Researcher: The target is a cupin type-2 domain-containing protein from Actinomycetes, possibly just one domain of it. Our binder is a 93-residue minibinder.

Target sequence: MSSKEQMAGSAESQARLAELSSAITVLQSAKPPFVPEGAEGMTIRVDYPPGNPGLPPHRHSGPAFGYVLEGEMLFELEGEPERVIRAGETFWEPGGEVIHYQDGNNRTDAWSRFIVTMFCAPGQPMVTLVDDEELVQRRHLRAPRPGA

Starting binder: NDDNYEVYVQIILTRQTDGDGDLIWNLSVFIYEVDSDDRDDFVVMATFSDIDDDADDILDEGYDYLDDLDEDDYSEDVQDGIEEAKDRLDDLR

Predicted complex (target, then binder):
Amino acid sequence: MSSKEQMAGSAESQARLAELSSAITVLQSAKPPFVPEGAEGMTIRVDYPPGNPGLPPHRHSGPAFGYVLEGEMLFELEGEPERVIRAGETFWEPGGEVIHYQDGNNRTDAWSRFIVTMFCAPGQPMVTLVDDEELVQRRHLRAPRPGA
Amino acid sequence: NDDNYEVYVQIILTRQTDGDGDLIWNLSVFIYEVDSDDRDDFVVMATFSDIDDDADDILDEGYDYLDDLDEDDYSEDVQDGIEEAKDRLDDLR
Repeated sequence: MSSKEQMAGSAESQARLAELSSAITVLQSAKPPFVPEGAEGMTIRVDYPPGNPGLPPHRHSGPAFGYVLEGEMLFELEGEPERVIRAGETFWEPGGEVIHYQDGNNRTDAWSRFIVTMFCAPGQPMVTLVDDEELVQRRHLRAPRPGA
Repeated sequence: NDDNYEVYVQIILTRQTDGDGDLIWNLSVFIYEVDSDDRDDFVVMATFSDIDDDADDILDEGYDYLDDLDEDDYSEDVQDGIEEAKDRLDDLR
């Protein structure tokens, strides 16, 4: 028996232990600044075809936590630089006054799909769009975009 | 330019609980344009809510709102979006 066979057995044992040790993995941990009193939790699935830019700038009445199942999301919140969220990665947003500028499919050649759990104030719609006058008034809070 | 995403339609119909604990329907209808060269086109945005057990009344309210819009105020592409939204609301009934 060679030393390579002994090392192979040890590597297989460590691979099995690593698999068992990863049964619970924290993908995201965040402290929302608030959760609406009496909030209703909703989990939704968003499926965007290639090139779909998502919603116009909008708000949610409470915090949301998301996960990208497939493809790539272009994600931008007021006060933060835009970033690409890839499959297997998470995102979150505080809701309230913070404008969600971009939530579209970053792929022009594939679908992108997300799961989002959000906590909505009772009776409030899931999404409220922000009108152009307010966007102008708040533009100074938007982070510079790379490649713009 | 890319003509495939000039106008977008999003309809969001949810069953949720209001602040008094009553089950309600919320309907949001959004028709919007992204990266358009025509800056005169408008985003159509309307939100409705209703306590009814059946969504038919709120879907009718959304349909009637769209049907009452003056199409001459909108570009041809937005007019097509309005008609698509009406068709989707009708199909949900």

What is the site like?

Modeller: It is mostly loops, notably the proline-rich target stretches G51 to P57 and P122 to L129, which face three binder strands. All structures and binding changes here are computed predictions, not experimental observations. Each step is compared with the reference, the best design so far.

Researcher: Is S28P likely to make the binder stickier toward the target?

Modeller: No, likely far less sticky. S28, on the binder's second strand, only grazes target P125 and V127, and with proline there is no reliable binding pose. Proline lacks a backbone NH, so it may disrupt the strand.

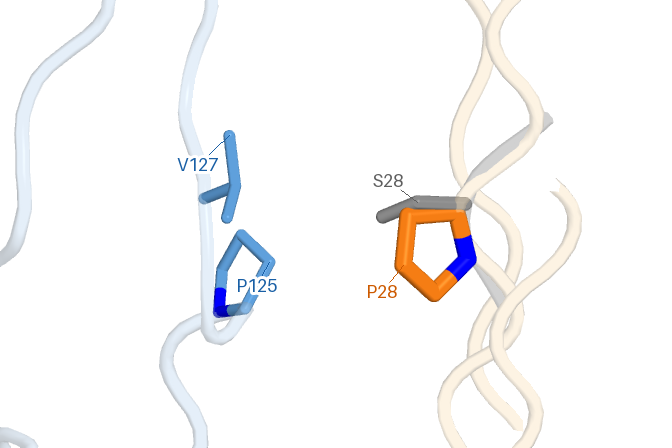
S28P laid onto the earlier pose near target P125 and V127, with the old side chain gray, the new one orange and target residues blue. These views use one predicted model apiece and draw its polar contacts as dashes; the text goes by what most predictions agree on, which may be fewer bonds.

Researcher: Does I12W compromise binding relative to the reference?

Modeller: Yes, it is predicted to. I12, on the first strand, rests against target M126 and V127. The tryptophan variant cannot be placed with confidence, perhaps because its large ring crowds that hydrophobic patch.

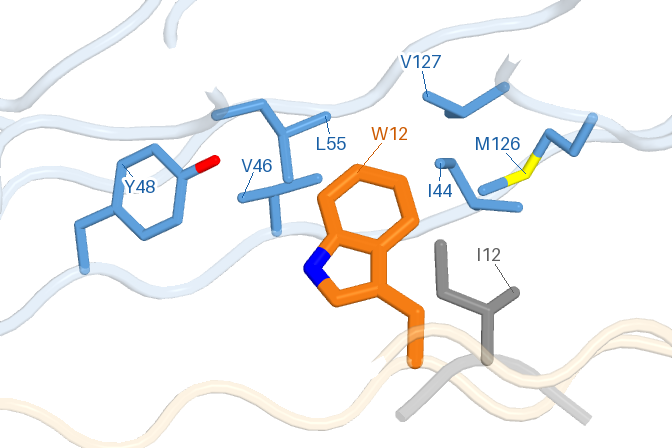
I12W with target residues including L55, M126 and V127.

Researcher: Is Q10M better, worse or the same for binding?

Modeller: Better, by prediction, so it becomes the reference. Both side chains reach from the first strand to target L55. Methionine keeps a similar length without the polar amide, which probably suits a leucine neighbour.

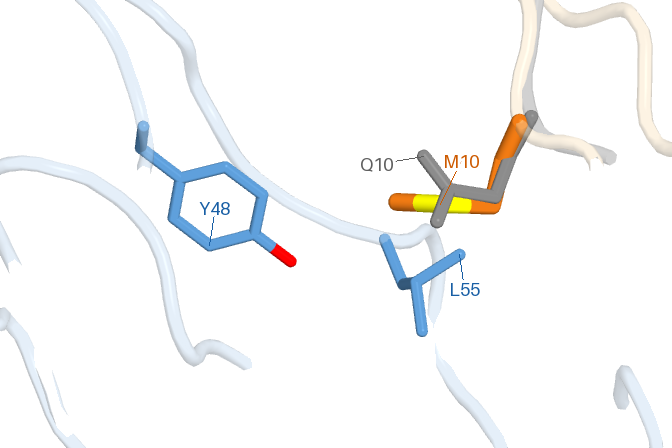
Q10M with target Y48 and L55.

Researcher: My colleague thinks S28N binds more poorly than the reference. Is that true?

Modeller: The prediction agrees. Serine brushes target P125 here, while asparagine brushes both P125 and V127. Such light contacts explain little, though a larger polar group may sit poorly beside nonpolar residues.

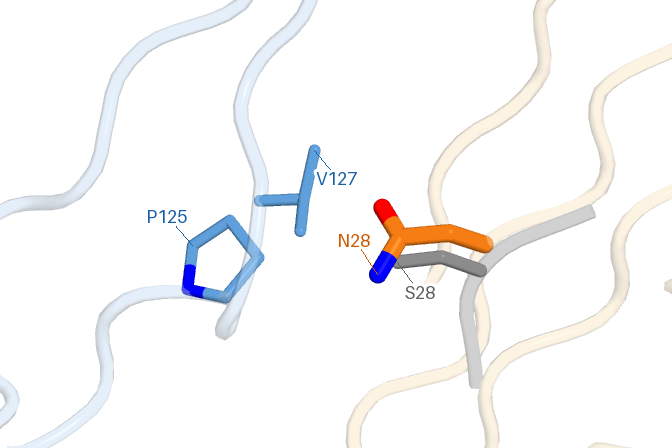
S28N with target P125 and V127.

Researcher: After D18W, how well does the binder bind?

Modeller: Probably much less well. D18, on the first strand, has only glancing contact with target P122 and G123, and the variant has no dependable pose. Tryptophan may be too bulky there, but the contacts don't settle it.

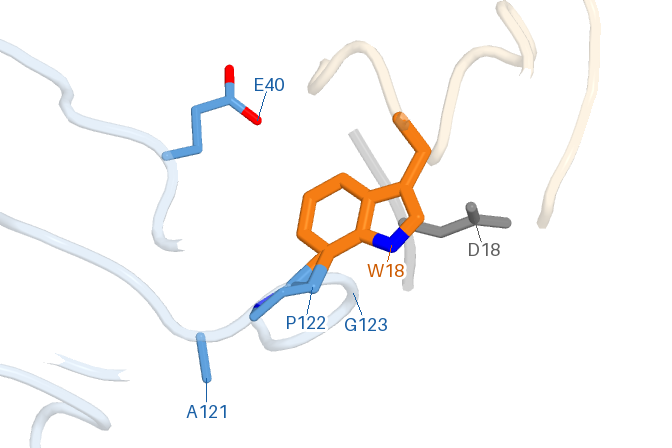
D18W with target E40, A121, P122 and G123.

Researcher: Are E6K and G19E together likely to make it stickier?

Modeller: No, likely about unchanged, so the reference stays. Position 6, on the first strand, has no lasting target contact with either charge. In a binder loop, G19 skims target P122, and glutamate skims P122 and G123, apparently adding little.

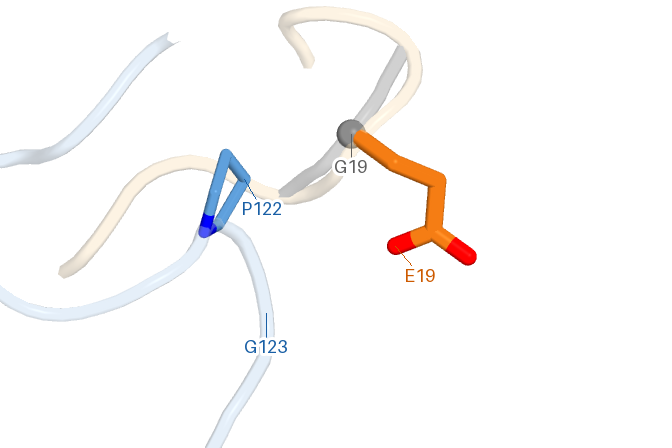
G19E with target P122 and G123.

Researcher: Does V43L compromise binding?

Modeller: No, it roughly matches the reference in the prediction and is not kept. Either side chain on the third strand just reaches target L129, so the extra carbon seems to find little to do.

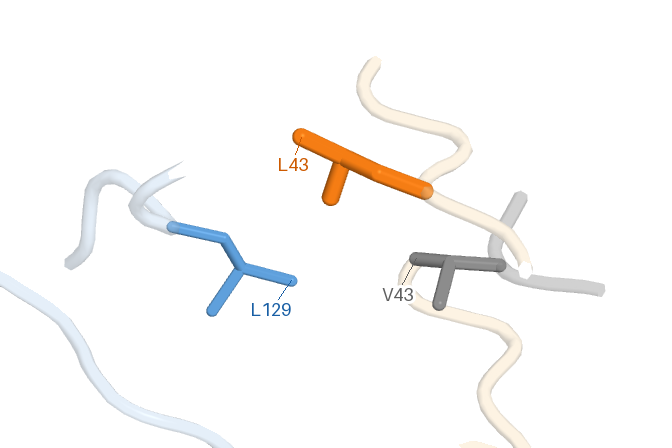
V43L with target L129.

Researcher: Is F30N better, worse or the same?

Modeller: Predicted to be far worse. From the second strand, F30 lies against target L55, V127 and L129, bridging the two loop stretches. With asparagine, no trustworthy pose emerges. Losing that hydrophobic contact is a tempting explanation, but one substitution cannot establish it.

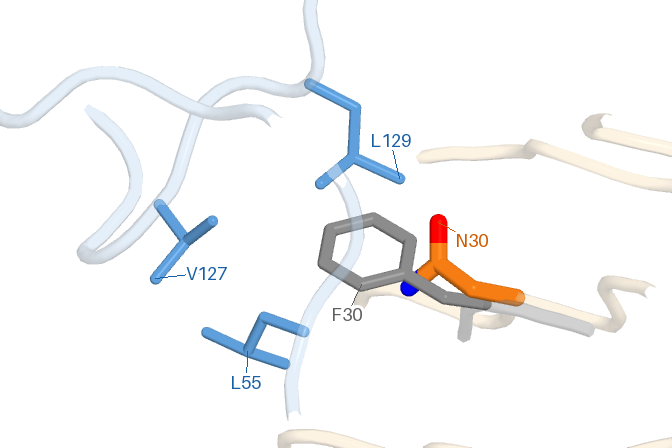
F30N with target L55, V127 and L129.

Researcher: Would my colleague be right that R15T binds more poorly?

Modeller: Yes, it is expected to bind far more poorly. R15, on the first strand, makes only marginal contact with target E40, yet the threonine variant has no convincing pose. Attraction between the opposite charges might matter, but so faint a contact hardly explains the loss.

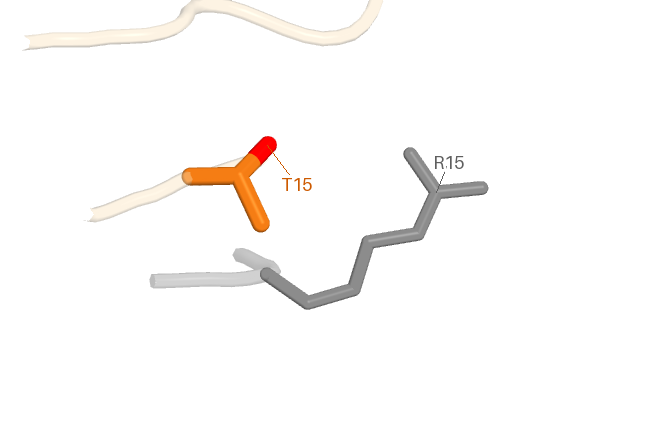
R15T, with no target residue close enough to be drawn.

Researcher: How well does it bind after Y8F?

Modeller: Probably far less well. Y8, on the first strand, sits against target N52 and P53, and the phenylalanine variant's placement is uncertain. Only the hydroxyl is removed, which suggests it matters, although no hydrogen bond to the target accounts for that.

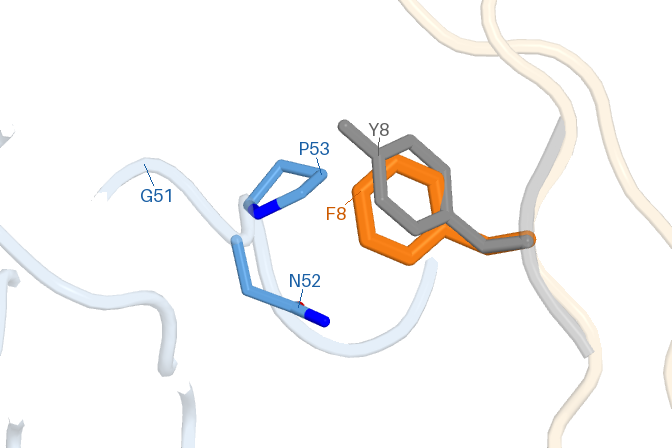
Y8F laid onto the earlier pose near target G51, N52 and P53.

Researcher: Are G19E and N26F together likely to make it stickier?

Modeller: Yes, likely much stickier, and both join Q10M in the reference. On the second strand, N26 hydrogen-bonds to the backbone of target G123. Phenylalanine gives up that bond and lies along G123, Q124 and P125, while E19 contacts target P122 more fully than glycine does. Elsewhere, binder T17 gains a hydrogen bond to target E40, and binder D40 gains salt bridges to target R142 and R145. An aromatic face plausibly suits this glycine and proline surface, but neither mutation is tested alone, so the credit belongs to the pair.

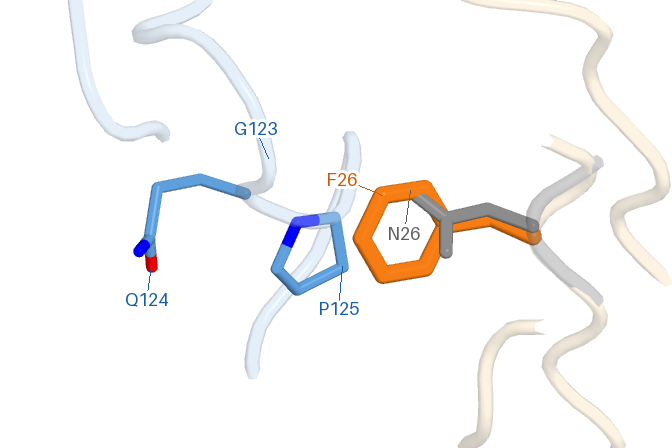
N26F with target G123, Q124 and P125.

Researcher: Does F42I compromise binding?

Modeller: No, predicted binding is about level, and the reference stays. F42, on the third strand, covers target G54, L55, P56 and P57, whereas isoleucine keeps only P56. The ring's wider coverage appears dispensable.

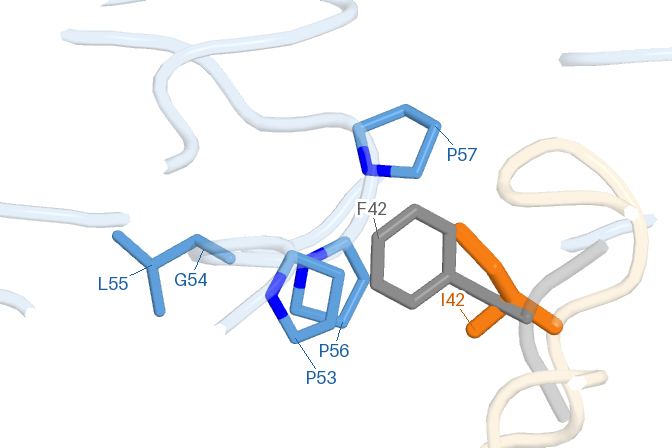
F42I with target residues P53 to P57.

Researcher: Is F26D better, worse or the same?

Modeller: Much worse, as modelled. Of the ring's contacts with target G123, Q124 and P125, aspartate retains only P125. The binder shifts, its D40 loses both salt bridges, and its D41 approaches the like charge of target D132. New contacts, including binder T14 with target M42, apparently fail to compensate. A small charged group seems a poor replacement for the broad ring.

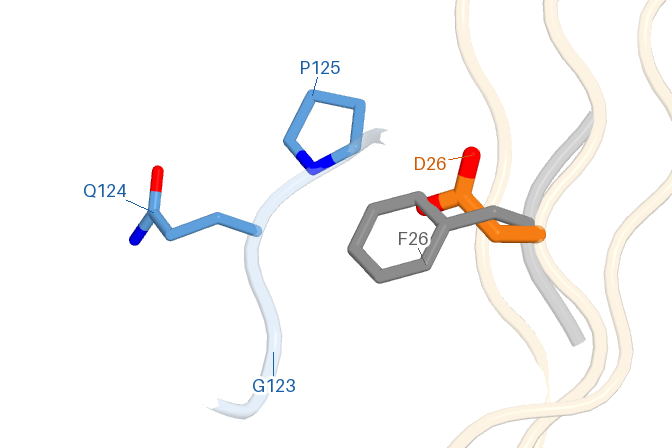
F26D with target G123, Q124 and P125.

Researcher: My colleague thinks Y8N with F26L binds more poorly than the reference. Do you agree?

Modeller: Yes, far more poorly in the prediction. N8 hydrogen-bonds to target N52 in place of tyrosine's contact with N52 and P53, and L26 holds only target Q124. The binder moves, and although its Y5 and M45 find new contacts, the D40 salt bridges disappear. Two aromatic rings go at once, so the loss cannot be assigned to either.

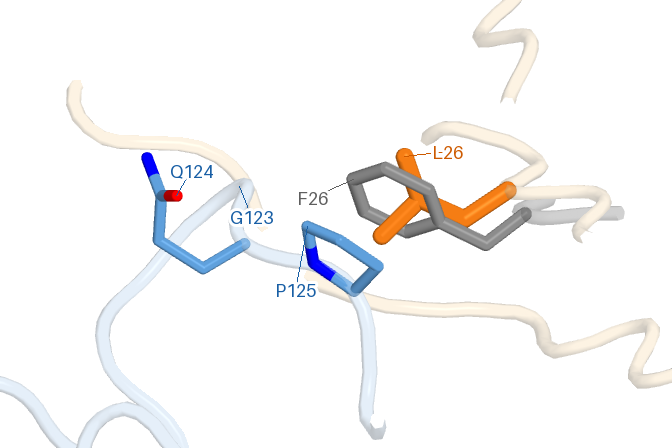
F26L with target G123, Q124 and P125.

Researcher: After F30D, how well does it bind?

Modeller: Probably about as well as before, so the reference stands. Aspartate keeps target L129 but drops L55 and V127. Binder F26 leaves target G123 and picks up M126 and V127, which binder I12 loses, while binder I24 takes over G123. That rearrangement may compensate, and F26 is absent from the F30N variant. The contacts don't fully explain the contrast, but a ring at 30 is not always needed.

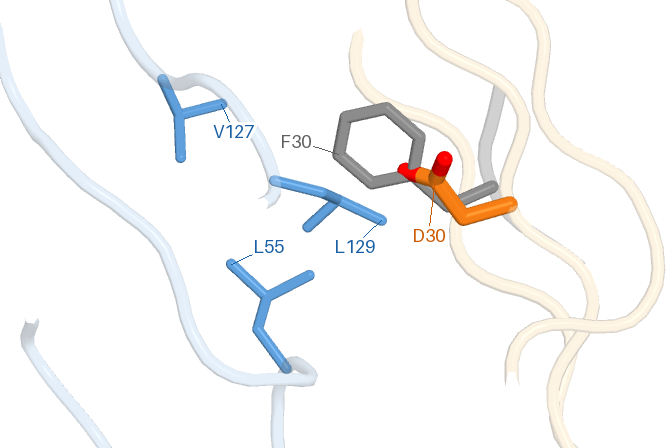
F30D with target L55, V127 and L129.

Researcher: Are Q16R and R39L together likely to make it stickier?

Modeller: No, likely far less sticky. Q16, on the first strand, contacts target E40 and M42 and hydrogen-bonds to the Q124 backbone. Arginine keeps M42 and that bond, adding a salt bridge to E40, contact with C120 and a bond to the A121 backbone. R39, in a binder loop, leans on target P53 and bonds to the N105 backbone, whereas leucine merely grazes P53, L55 and Y101. The pose shifts, and binder T17 loses both hydrogen bonds to target E40. These losses may outweigh the gains, though the two mutations' effects cannot be separated.

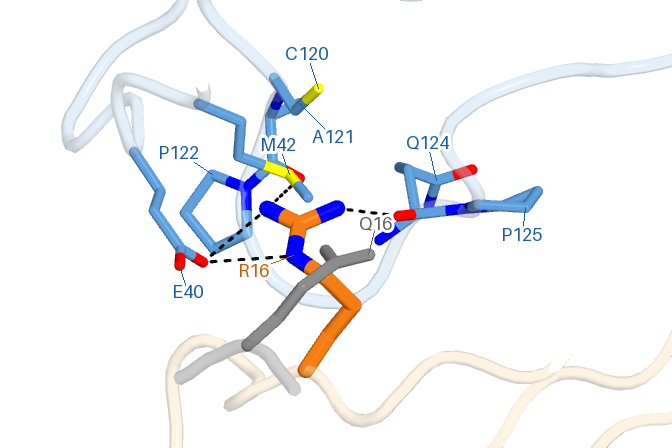
Q16R with target residues including E40, M42, C120, A121 and Q124.

Researcher: Which design is best overall?

Modeller: The one carrying Q10M, G19E and N26F. It is predicted to bind far better than the start, with a confidently modelled interface.

Final binder: NDDNYEVYVMIILTRQTDEDGDLIWFLSVFIYEVDSDDRDDFVVMATFSDIDDDADDILDEGYDYLDDLDEDDYSEDVQDGIEEAKDRLDDLR

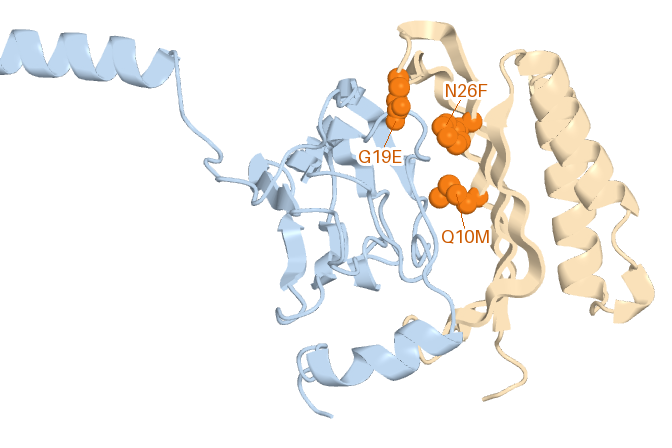
The final complex, with the target pale blue, the binder pale orange and side chains that differ from the start as orange spheres.

Researcher: What does this target want from a binder?

Modeller: The predictions favor nonpolar contact with its two loop stretches: binder M10 against target Y48 and L55, a moderately sized I12 against M126 and V127, and aromatic F26 along G123 to P125, with E19 beside P122. They also favor tyrosine at binder position 8, next to target N52 and P53.

Polar contacts complete the modelled interface. Binder Q16 bonds to the target Q124 backbone, T17 to E40, and R39 to the N105 backbone, while acidic binder D38 and D40 meet target R145, and D40 also meets R142.

On the binder, the predictions favor keeping R15 and a small serine at 28, and avoiding tryptophan at 12 or 18, aspartate at 26 and asparagine at 30. Positions 42 and 43 tolerate the hydrophobic swaps tried. Extra contacts at one residue are no guarantee of predicted gain when the whole binder shifts.